Designing a nanobody against a death-on-curing protein

The target is a death-on-curing protein from unclassified Acidobacteriota, possibly a single domain of it: MTSCRADPGEFLFYQTEDGRTRLQVRMEGETVWLSHRDMAELFQTTKQNVNLHIQNIFDEGELTPEANVKDYVTVQTEGSRQVERRVAHCNLDVIISVGYRVKSLRV

The starting nanobody, numbered sequentially along its chain like the target: QVQLVESGGGLVQAEGSLRLSCLVSGDSISDNSIGWYRQAPGKQREFVARIDYLGGIKYADSVRGRFTISKDNSKKTLYLQMGSLQPEDTAVYYCRLISDGIYWGQGTQVTVSS

Folding the sequences together gives this model.
Amino acid sequence: MTSCRADPGEFLFYQTEDGRTRLQVRMEGETVWLSHRDMAELFQTTKQNVNLHIQNIFDEGELTPEANVKDYVTVQTEGSRQVERRVAHCNLDVIISVGYRVKSLRV
Amino acid sequence: QVQLVESGGGLVQAEGSLRLSCLVSGDSISDNSIGWYRQAPGKQREFVARIDYLGGIKYADSVRGRFTISKDNSKKTLYLQMGSLQPEDTAVYYCRLISDGIYWGQGTQVTVSS
Repeated sequence: MTSCRADPGEFLFYQTEDGRTRLQVRMEGETVWLSHRDMAELFQTTKQNVNLHIQNIFDEGELTPEANVKDYVTVQTEGSRQVERRVAHCNLDVIISVGYRVKSLRV
Repeated sequence: QVQLVESGGGLVQAEGSLRLSCLVSGDSISDNSIGWYRQAPGKQREFVARIDYLGGIKYADSVRGRFTISKDNSKKTLYLQMGSLQPEDTAVYYCRLISDGIYWGQGTQVTVSS
């Protein structure tokens, strides 16, 4: 019944080396959490490519979604309205594995 | 709101066939990873077949040659044609979409009697 918090953890700004991209990094449970779109921005790739690697990570059994994915409520602007959405976030283990797989495709 | 609804399960005799459908609402399937997974009682959920965003198809070794995955992007529907069914194929079958999140359907029961 009792949990540490029902609300999201702390936020941190991370800025890429070129200074052009800022990510809001969620910290909770002794790990960091990024959405699929955050990882695409971080690794300078498409969300679709990130999702390909996430698919392979989970289907190959390297990591499991149950241990490594959580939904967080975010507020997004859709047209003229702000809408709350539950957005999947992946923890550091997934982030590192995606990063490794994306870097193996560099020119 | 993304929603996945499986249908087409049922009871079938060994060597029979079934076709499963998964209707996706609230998102597209054309540029996303989507696939079929199954869970037998007391076992972990296992991969069956998937289509990635590049159109690449993969099957688990246990179903290769017997099952065919396909999709219809305009109907937002994923299919699994299951042939030569065996009792070992008995499970709840789930579809999974990876887009802005990882989404699962509620599952459809497939029971193969000997």

All structures here are computer models, and every effect on binding is predicted from them rather than measured.

The first trial makes two edits in the binder's CDR3, I98A and I102Y. Ile98 rests against the target's Asn51 and Gln55, and Ile102 against its Phe58 and Val69. The pair is predicted to destabilize the complex greatly, so the starting sequence remains the working design. The variant has no reliable pose. Alanine may leave a gap, or tyrosine may be too large, but the effects cannot be separated.

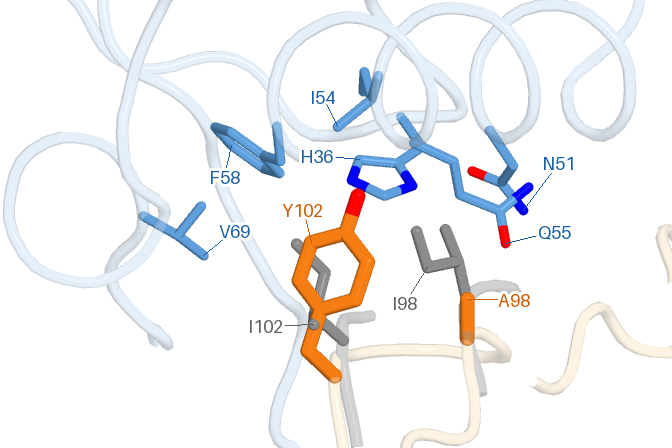
I98A and I102Y near the target's Asn51, Gln55, Phe58 and Val69, with old side chains gray, new ones orange and target residues blue. Each close-up shows one of several predicted models, with close polar atoms joined by dashes; a bond that most other predictions lack is treated as absent in the text.

Next comes R50N in CDR2. Arg50 lies against the target's Gln55, hydrogen bonds to Asn56 and forms a salt bridge with Asp59. The edit is predicted to destabilize the complex and is dropped. With no dependable placement to inspect, we can only infer that asparagine is too small to span these helix residues.

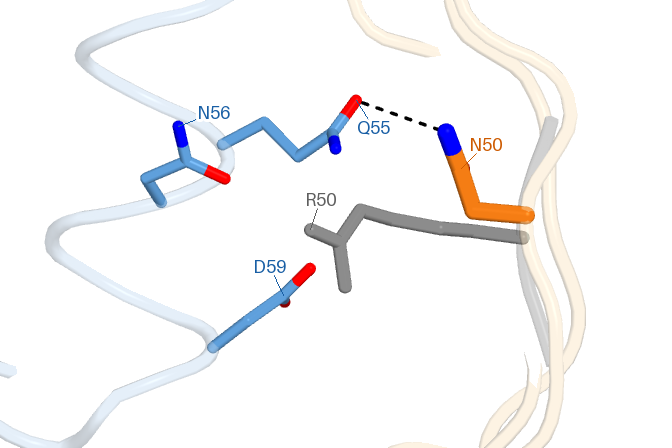
R50N beside the target's Gln55, Asn56 and Asp59.

Trial 3 combines I98R and D100P in CDR3. Ile98 touches the target's Asn51 and Gln55, while Asp100 forms a salt bridge with its Lys47. A large destabilization is predicted, and neither edit is kept. The binding geometry is uncertain, but the variant trades a negative charge near Lys47 for a positive one and constrains the loop with proline, either of which could hurt.

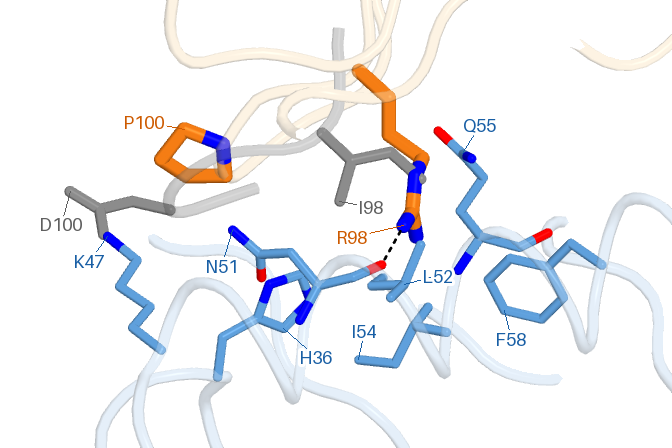
I98R and D100P with the target's Lys47, Asn51 and Gln55.

In trial 4, I34L alters a CDR1 residue that only grazes the target's Gln55, and I98V shortens the side chain lying on Asn51 and Gln55. Together they are predicted to destabilize the complex, and both are discarded. No clear pose emerges. Both swaps are conservative, which suggests that exact shape matters at one or both positions.

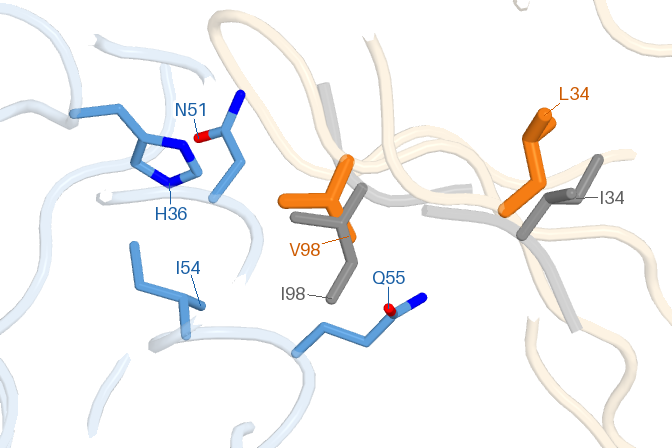
I34L and I98V near the target's Asn51, Ile54 and Gln55.

Trial 5 is S99P. The binder's Ser99 uses its backbone to hydrogen bond with the target's His36 and Asn51. This edit alone is predicted to destabilize the complex severely and is rejected. The model cannot place the variant with confidence. Proline lacks an amide hydrogen and restricts backbone angles, so it probably disrupts those bonds.

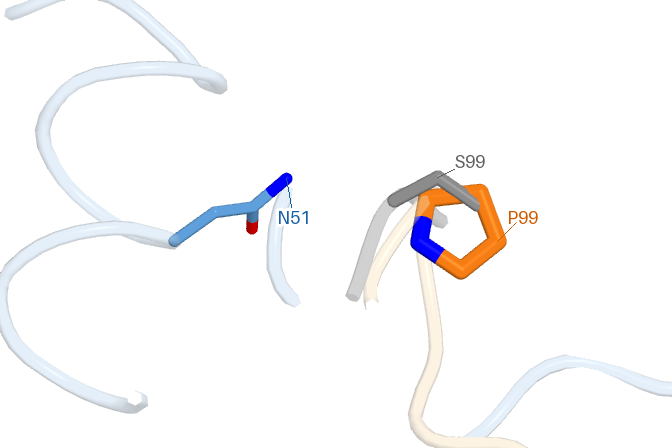
S99P next to the target's Asn51.

Trial 6 pairs R96M with G101R, both in CDR3. Arg96 forms a salt bridge with the target's Asp59, and Gly101 only brushes His36 and Ala88. The edits are predicted to stabilize the complex, and both enter the working design. Met96 makes no lasting contact, but Arg101 forms a salt bridge with the target's Asp71 and lies along the strand residues Arg86, Val87 and Ala88. The binder's Asp100 gains a backbone-to-backbone hydrogen bond with Ala88, and its framework Phe47 now meets Asp59. The added strand contacts plausibly outweigh both the lost bridge and the like charge of Arg86, though neither edit is tested alone.

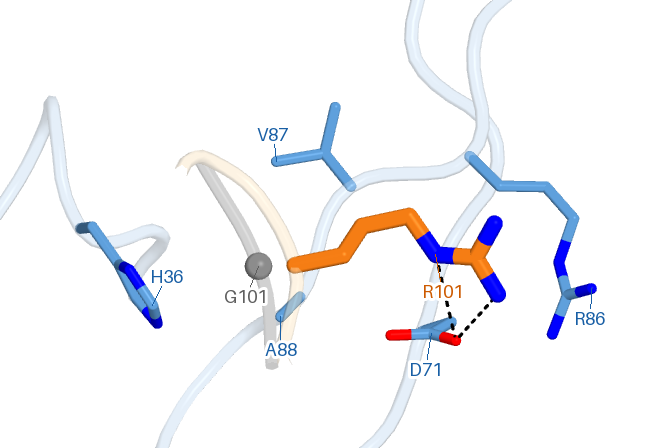
G101R among the target's Asp71, Arg86, Val87 and Ala88.

Trial 7 tests D100Y, at the binder residue whose backbone now bonds to the target's Ala88. The prediction is a less stable complex, so aspartate stays. Tyr100 preserves the backbone bond and adds contact with the target's Arg85 and Val87, so the contacts do not explain the loss. A negative charge may simply suit this neighborhood of lysine and arginines better.

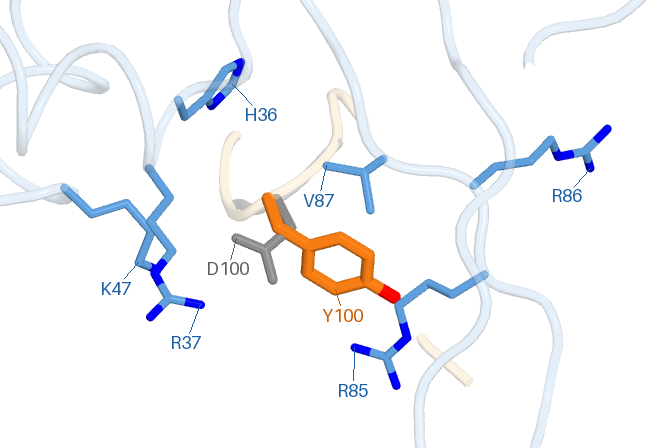
D100Y with the target's Lys47, Arg85, Arg86 and Val87.

Trial 8 returns to CDR2 with R50H. In the working design, Arg50 touches the target's Gln55 and hydrogen bonds to Asn56. Histidine is predicted to stabilize the complex and is carried forward. His50 keeps the Gln55 contact and hydrogen bonds to Asp59. Elsewhere, the binder's Ile34 gains a backbone hydrogen bond to Gln55, and its Ile98 reaches the target's Ile54. The ring may let the helix sit closer than arginine does, while offering more surface and reach than asparagine.

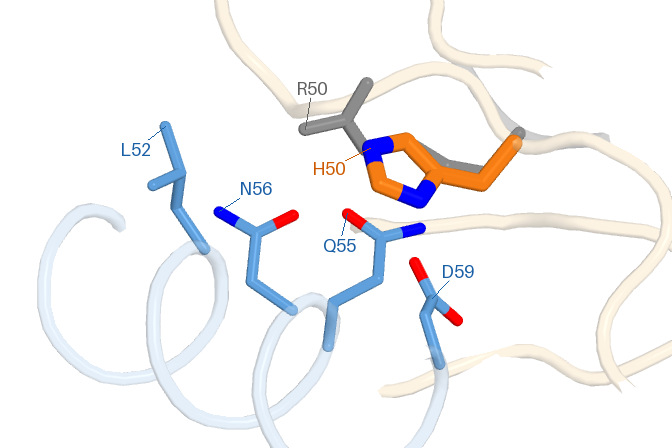
R50H facing the target's Gln55, Asn56 and Asp59.

Trial 9 makes M96R and I102L in CDR3. Met96 has no consistent partner, and Ile102 sits on the target's Phe58 and Val69. The complex is predicted to be stabilized, and the working design takes both edits. Arg96 recovers the salt bridge with Asp59, while Leu102 settles against Pro65. In CDR2, His50 and Lys58 gain hydrogen bonds to the target's Asn56, and Leu54 meets its Leu52. Three binder-to-target contacts disappear: the Ser33 hydrogen bond to Gln55, Ile98 against Ile54, and a salt bridge from Asp100 to Lys47. The restored charge pair and a small shift of the interface may both contribute.

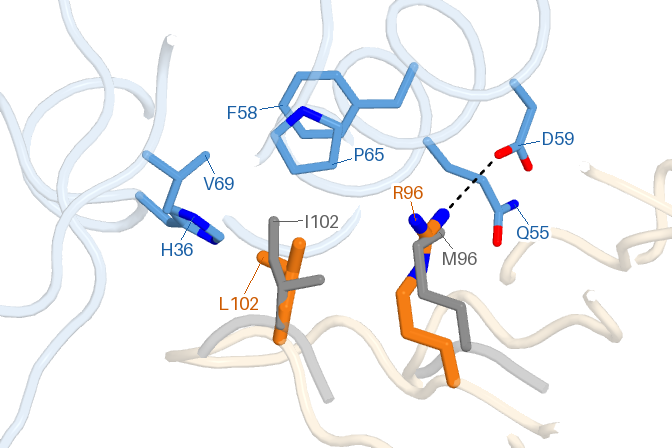
M96R and I102L with the target's Phe58, Asp59, Pro65 and Val69.

Trial 10 introduces D52P and S99Y. The binder's Asp52, in CDR2, leans on the target's Leu52, and Ser99 makes its backbone bonds to His36 and Asn51. These edits are predicted to destabilize the complex strongly and are set aside. No trustworthy pose results. Proline could distort CDR2, or tyrosine could crowd the space where CDR3 approaches the target.

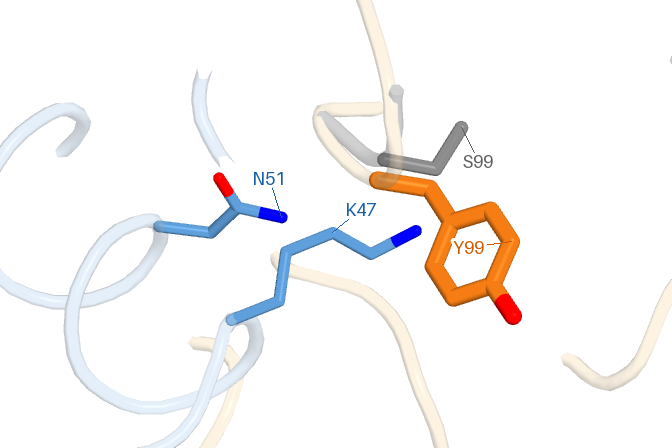
S99Y near the target's Lys47 and Asn51.

In trial 11 the edits are D31Q and K58N. Asp31, in CDR1, hardly reaches the target's Gln48, whereas the binder's Lys58 hydrogen bonds to Asn56 and forms a salt bridge with Glu60. Predicted stability falls sharply, leaving the working design unchanged. The pose is unresolved. Losing the lysine's reach and charge is the likelier cause, although D31Q may share the blame.

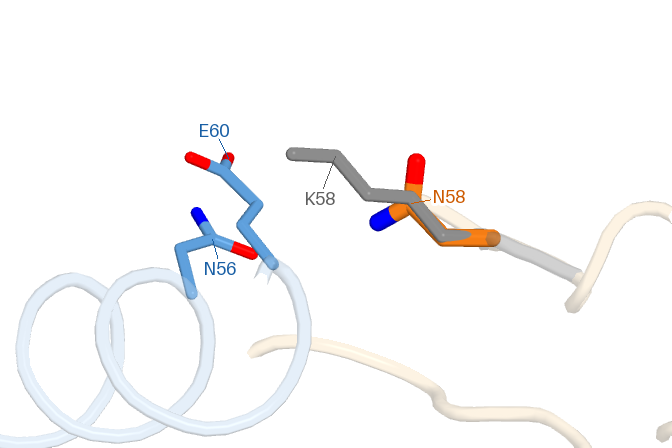
K58N beside the target's Asn56 and Glu60.

Trial 12 applies S99V and R101N. Ser99 bonds through its backbone to the target's His36 and Asn51, and Arg101 pairs with Asp71 while covering Arg86 through Ala88. The combination is predicted to destabilize the complex and is not retained. Val99 keeps both backbone bonds. Asn101 still touches Val87 and Ala88 and hydrogen bonds to the backbone of Arg86 and Ala88, but the salt bridge is gone. That charge pair may be worth more than the new bonds, though a cost from valine cannot be excluded.

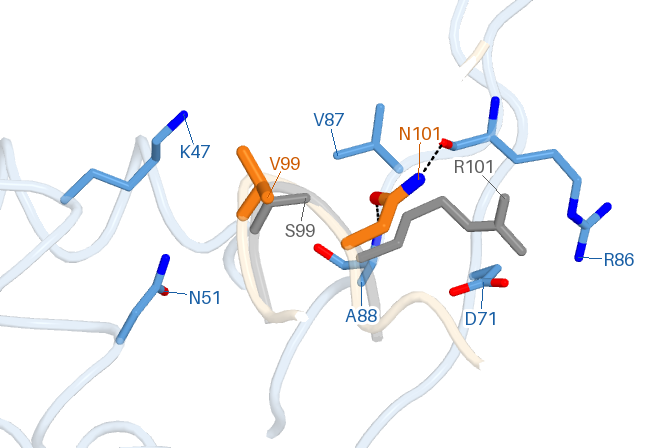
S99V and R101N with the target's Asn51, Asp71, Arg86, Val87 and Ala88.

Trial 13 joins L54E to I98V. The binder's Leu54 contacts the target's Leu52, and Ile98 contacts Asn51 and Gln55. The predicted destabilization is large, and neither edit survives. Without a credible pose the cause is open: glutamate puts a charge against a hydrophobic side chain, and valine offers the helix less surface.

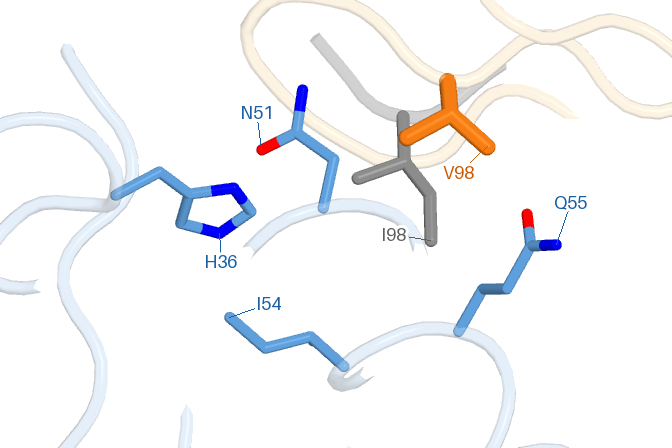
I98V near the target's Asn51, Ile54 and Gln55.

Trial 14 consists of G35V and D100G. Gly35, in CDR1, makes only glancing contact with the target's Gln55, and Asp100 holds the backbone bond to Ala88. The complex is predicted to be heavily destabilized, so both are dropped. The variant finds no convincing placement. Valine may crowd the helix, while glycine removes a charge and may loosen CDR3.

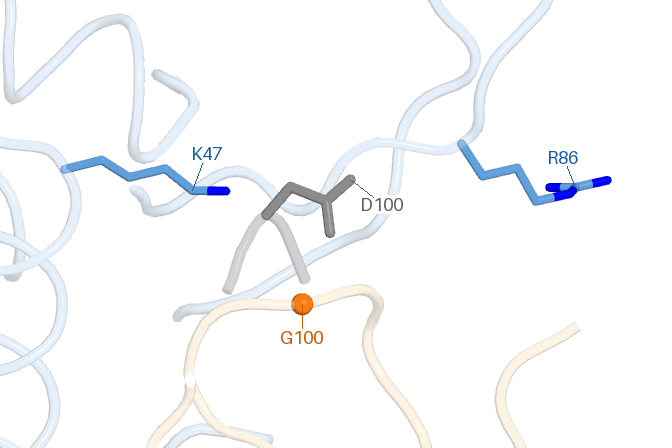
D100G near the target's Lys47 and Arg86.

Trial 15 edits CDR2 with H50R and Y53H. His50 now touches the target's Gln55 and Asp59 and hydrogen bonds to Asn56 and Asp59. Tyr53 covers Gln48, Asn49 and Leu52. The pair is predicted to destabilize the complex by a wide margin and is discarded. Arg50 keeps Gln55 and Asn56 but loses Asp59, and the smaller His53 loses Asn49. The binder's Ile34 and Lys58 also lose their hydrogen bonds to Gln55 and Asn56, and its Leu54 leaves Leu52. This looks like a general loosening along the helix, consistent with trial 8, although Y53H may add to it.

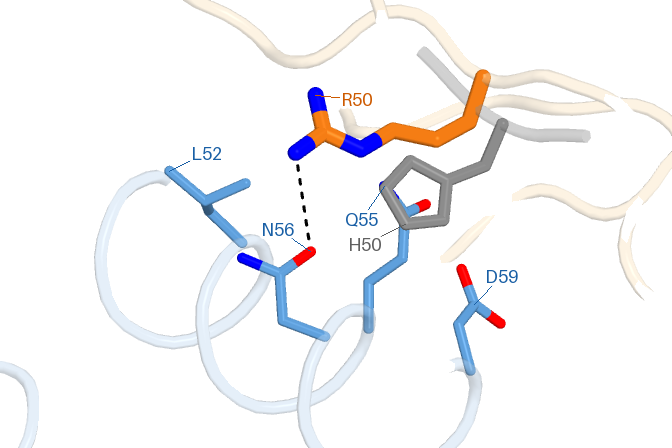
H50R facing the target's Gln55, Asn56 and Asp59.

Trial 16 brings together I98T and D100Y. Ile98 lies on the target's Asn51 and Gln55, and the backbone of Asp100 bonds to Ala88. A far less stable complex is predicted, and the working design stands. No pose is well supported. Tyrosine was already unfavorable alone, and the smaller, more polar threonine may weaken the fit further.

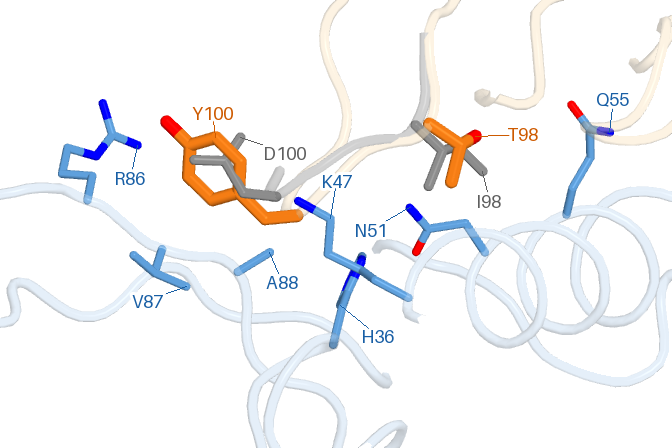
I98T and D100Y with the target's Asn51, Gln55, Val87 and Ala88.

Trial 17 makes D100L and L102T in CDR3, where Asp100 bonds to the target's Ala88 and Leu102 rests on its Pro65. These are predicted to destabilize the complex greatly and are not adopted. The geometry is too uncertain to read, but leucine removes a charge from a basic neighborhood, and threonine offers Pro65 less hydrophobic surface.

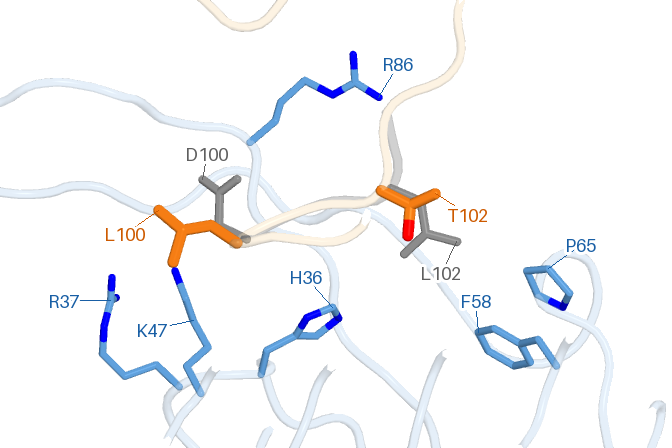
D100L and L102T with the target's Lys47, Pro65 and Arg86.

The best design overall is the one from trial 9. It differs from the start by R50H, G101R and I102L, with Arg96 restored. Its modelled interface is confident, and it is predicted to form a far more stable complex than the starting nanobody.

Its sequence is: QVQLVESGGGLVQAEGSLRLSCLVSGDSISDNSIGWYRQAPGKQREFVAHIDYLGGIKYADSVRGRFTISKDNSKKTLYLQMGSLQPEDTAVYYCRLISDRLYWGQGTQVTVSS

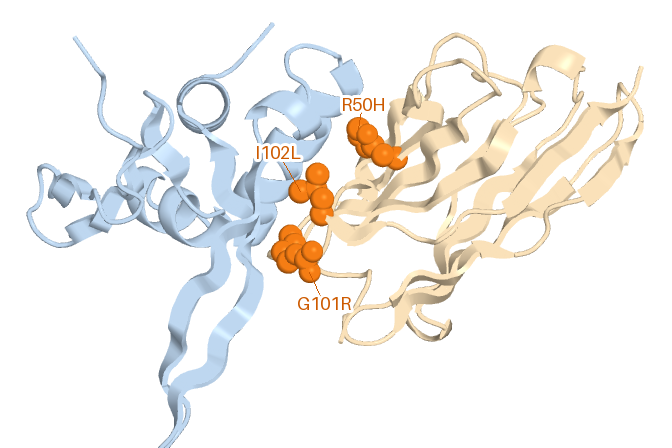
The whole final complex, with the target pale blue, the binder pale orange and side chains that differ from the start as orange spheres.

The predictions favor a binder that fits closely along the target's helix from Gln48 to Glu60 and also reaches the strand at Arg86 to Ala88. On the helix, they prefer histidine at binder position 50 to arginine or asparagine. The best model surrounds the target's Asp59 with His50, Arg96 and the framework residues Tyr37 and Phe47, and pairs Glu60 with Lys58. The binder's Tyr53 and Leu54 cover the target's Leu52, Ile98 fits against Asn51 and Gln55, and Leu102 meets Pro65. The rest of CDR3 appears to need a residue at 99 whose backbone can bond to His36 and Asn51, aspartate at 100, and a long, positive side chain at 101 to reach Asp71.

The predictions argue most directly against proline at binder position 99, asparagine at 50 and tyrosine at 100, each tested alone. Replacing Ile98 or Asp100 is unfavorable in every variant tried, as is giving up the positive charge of Lys58 or Arg101, or making position 54 acidic. Most of that evidence comes from paired edits, so it is less certain for any one position.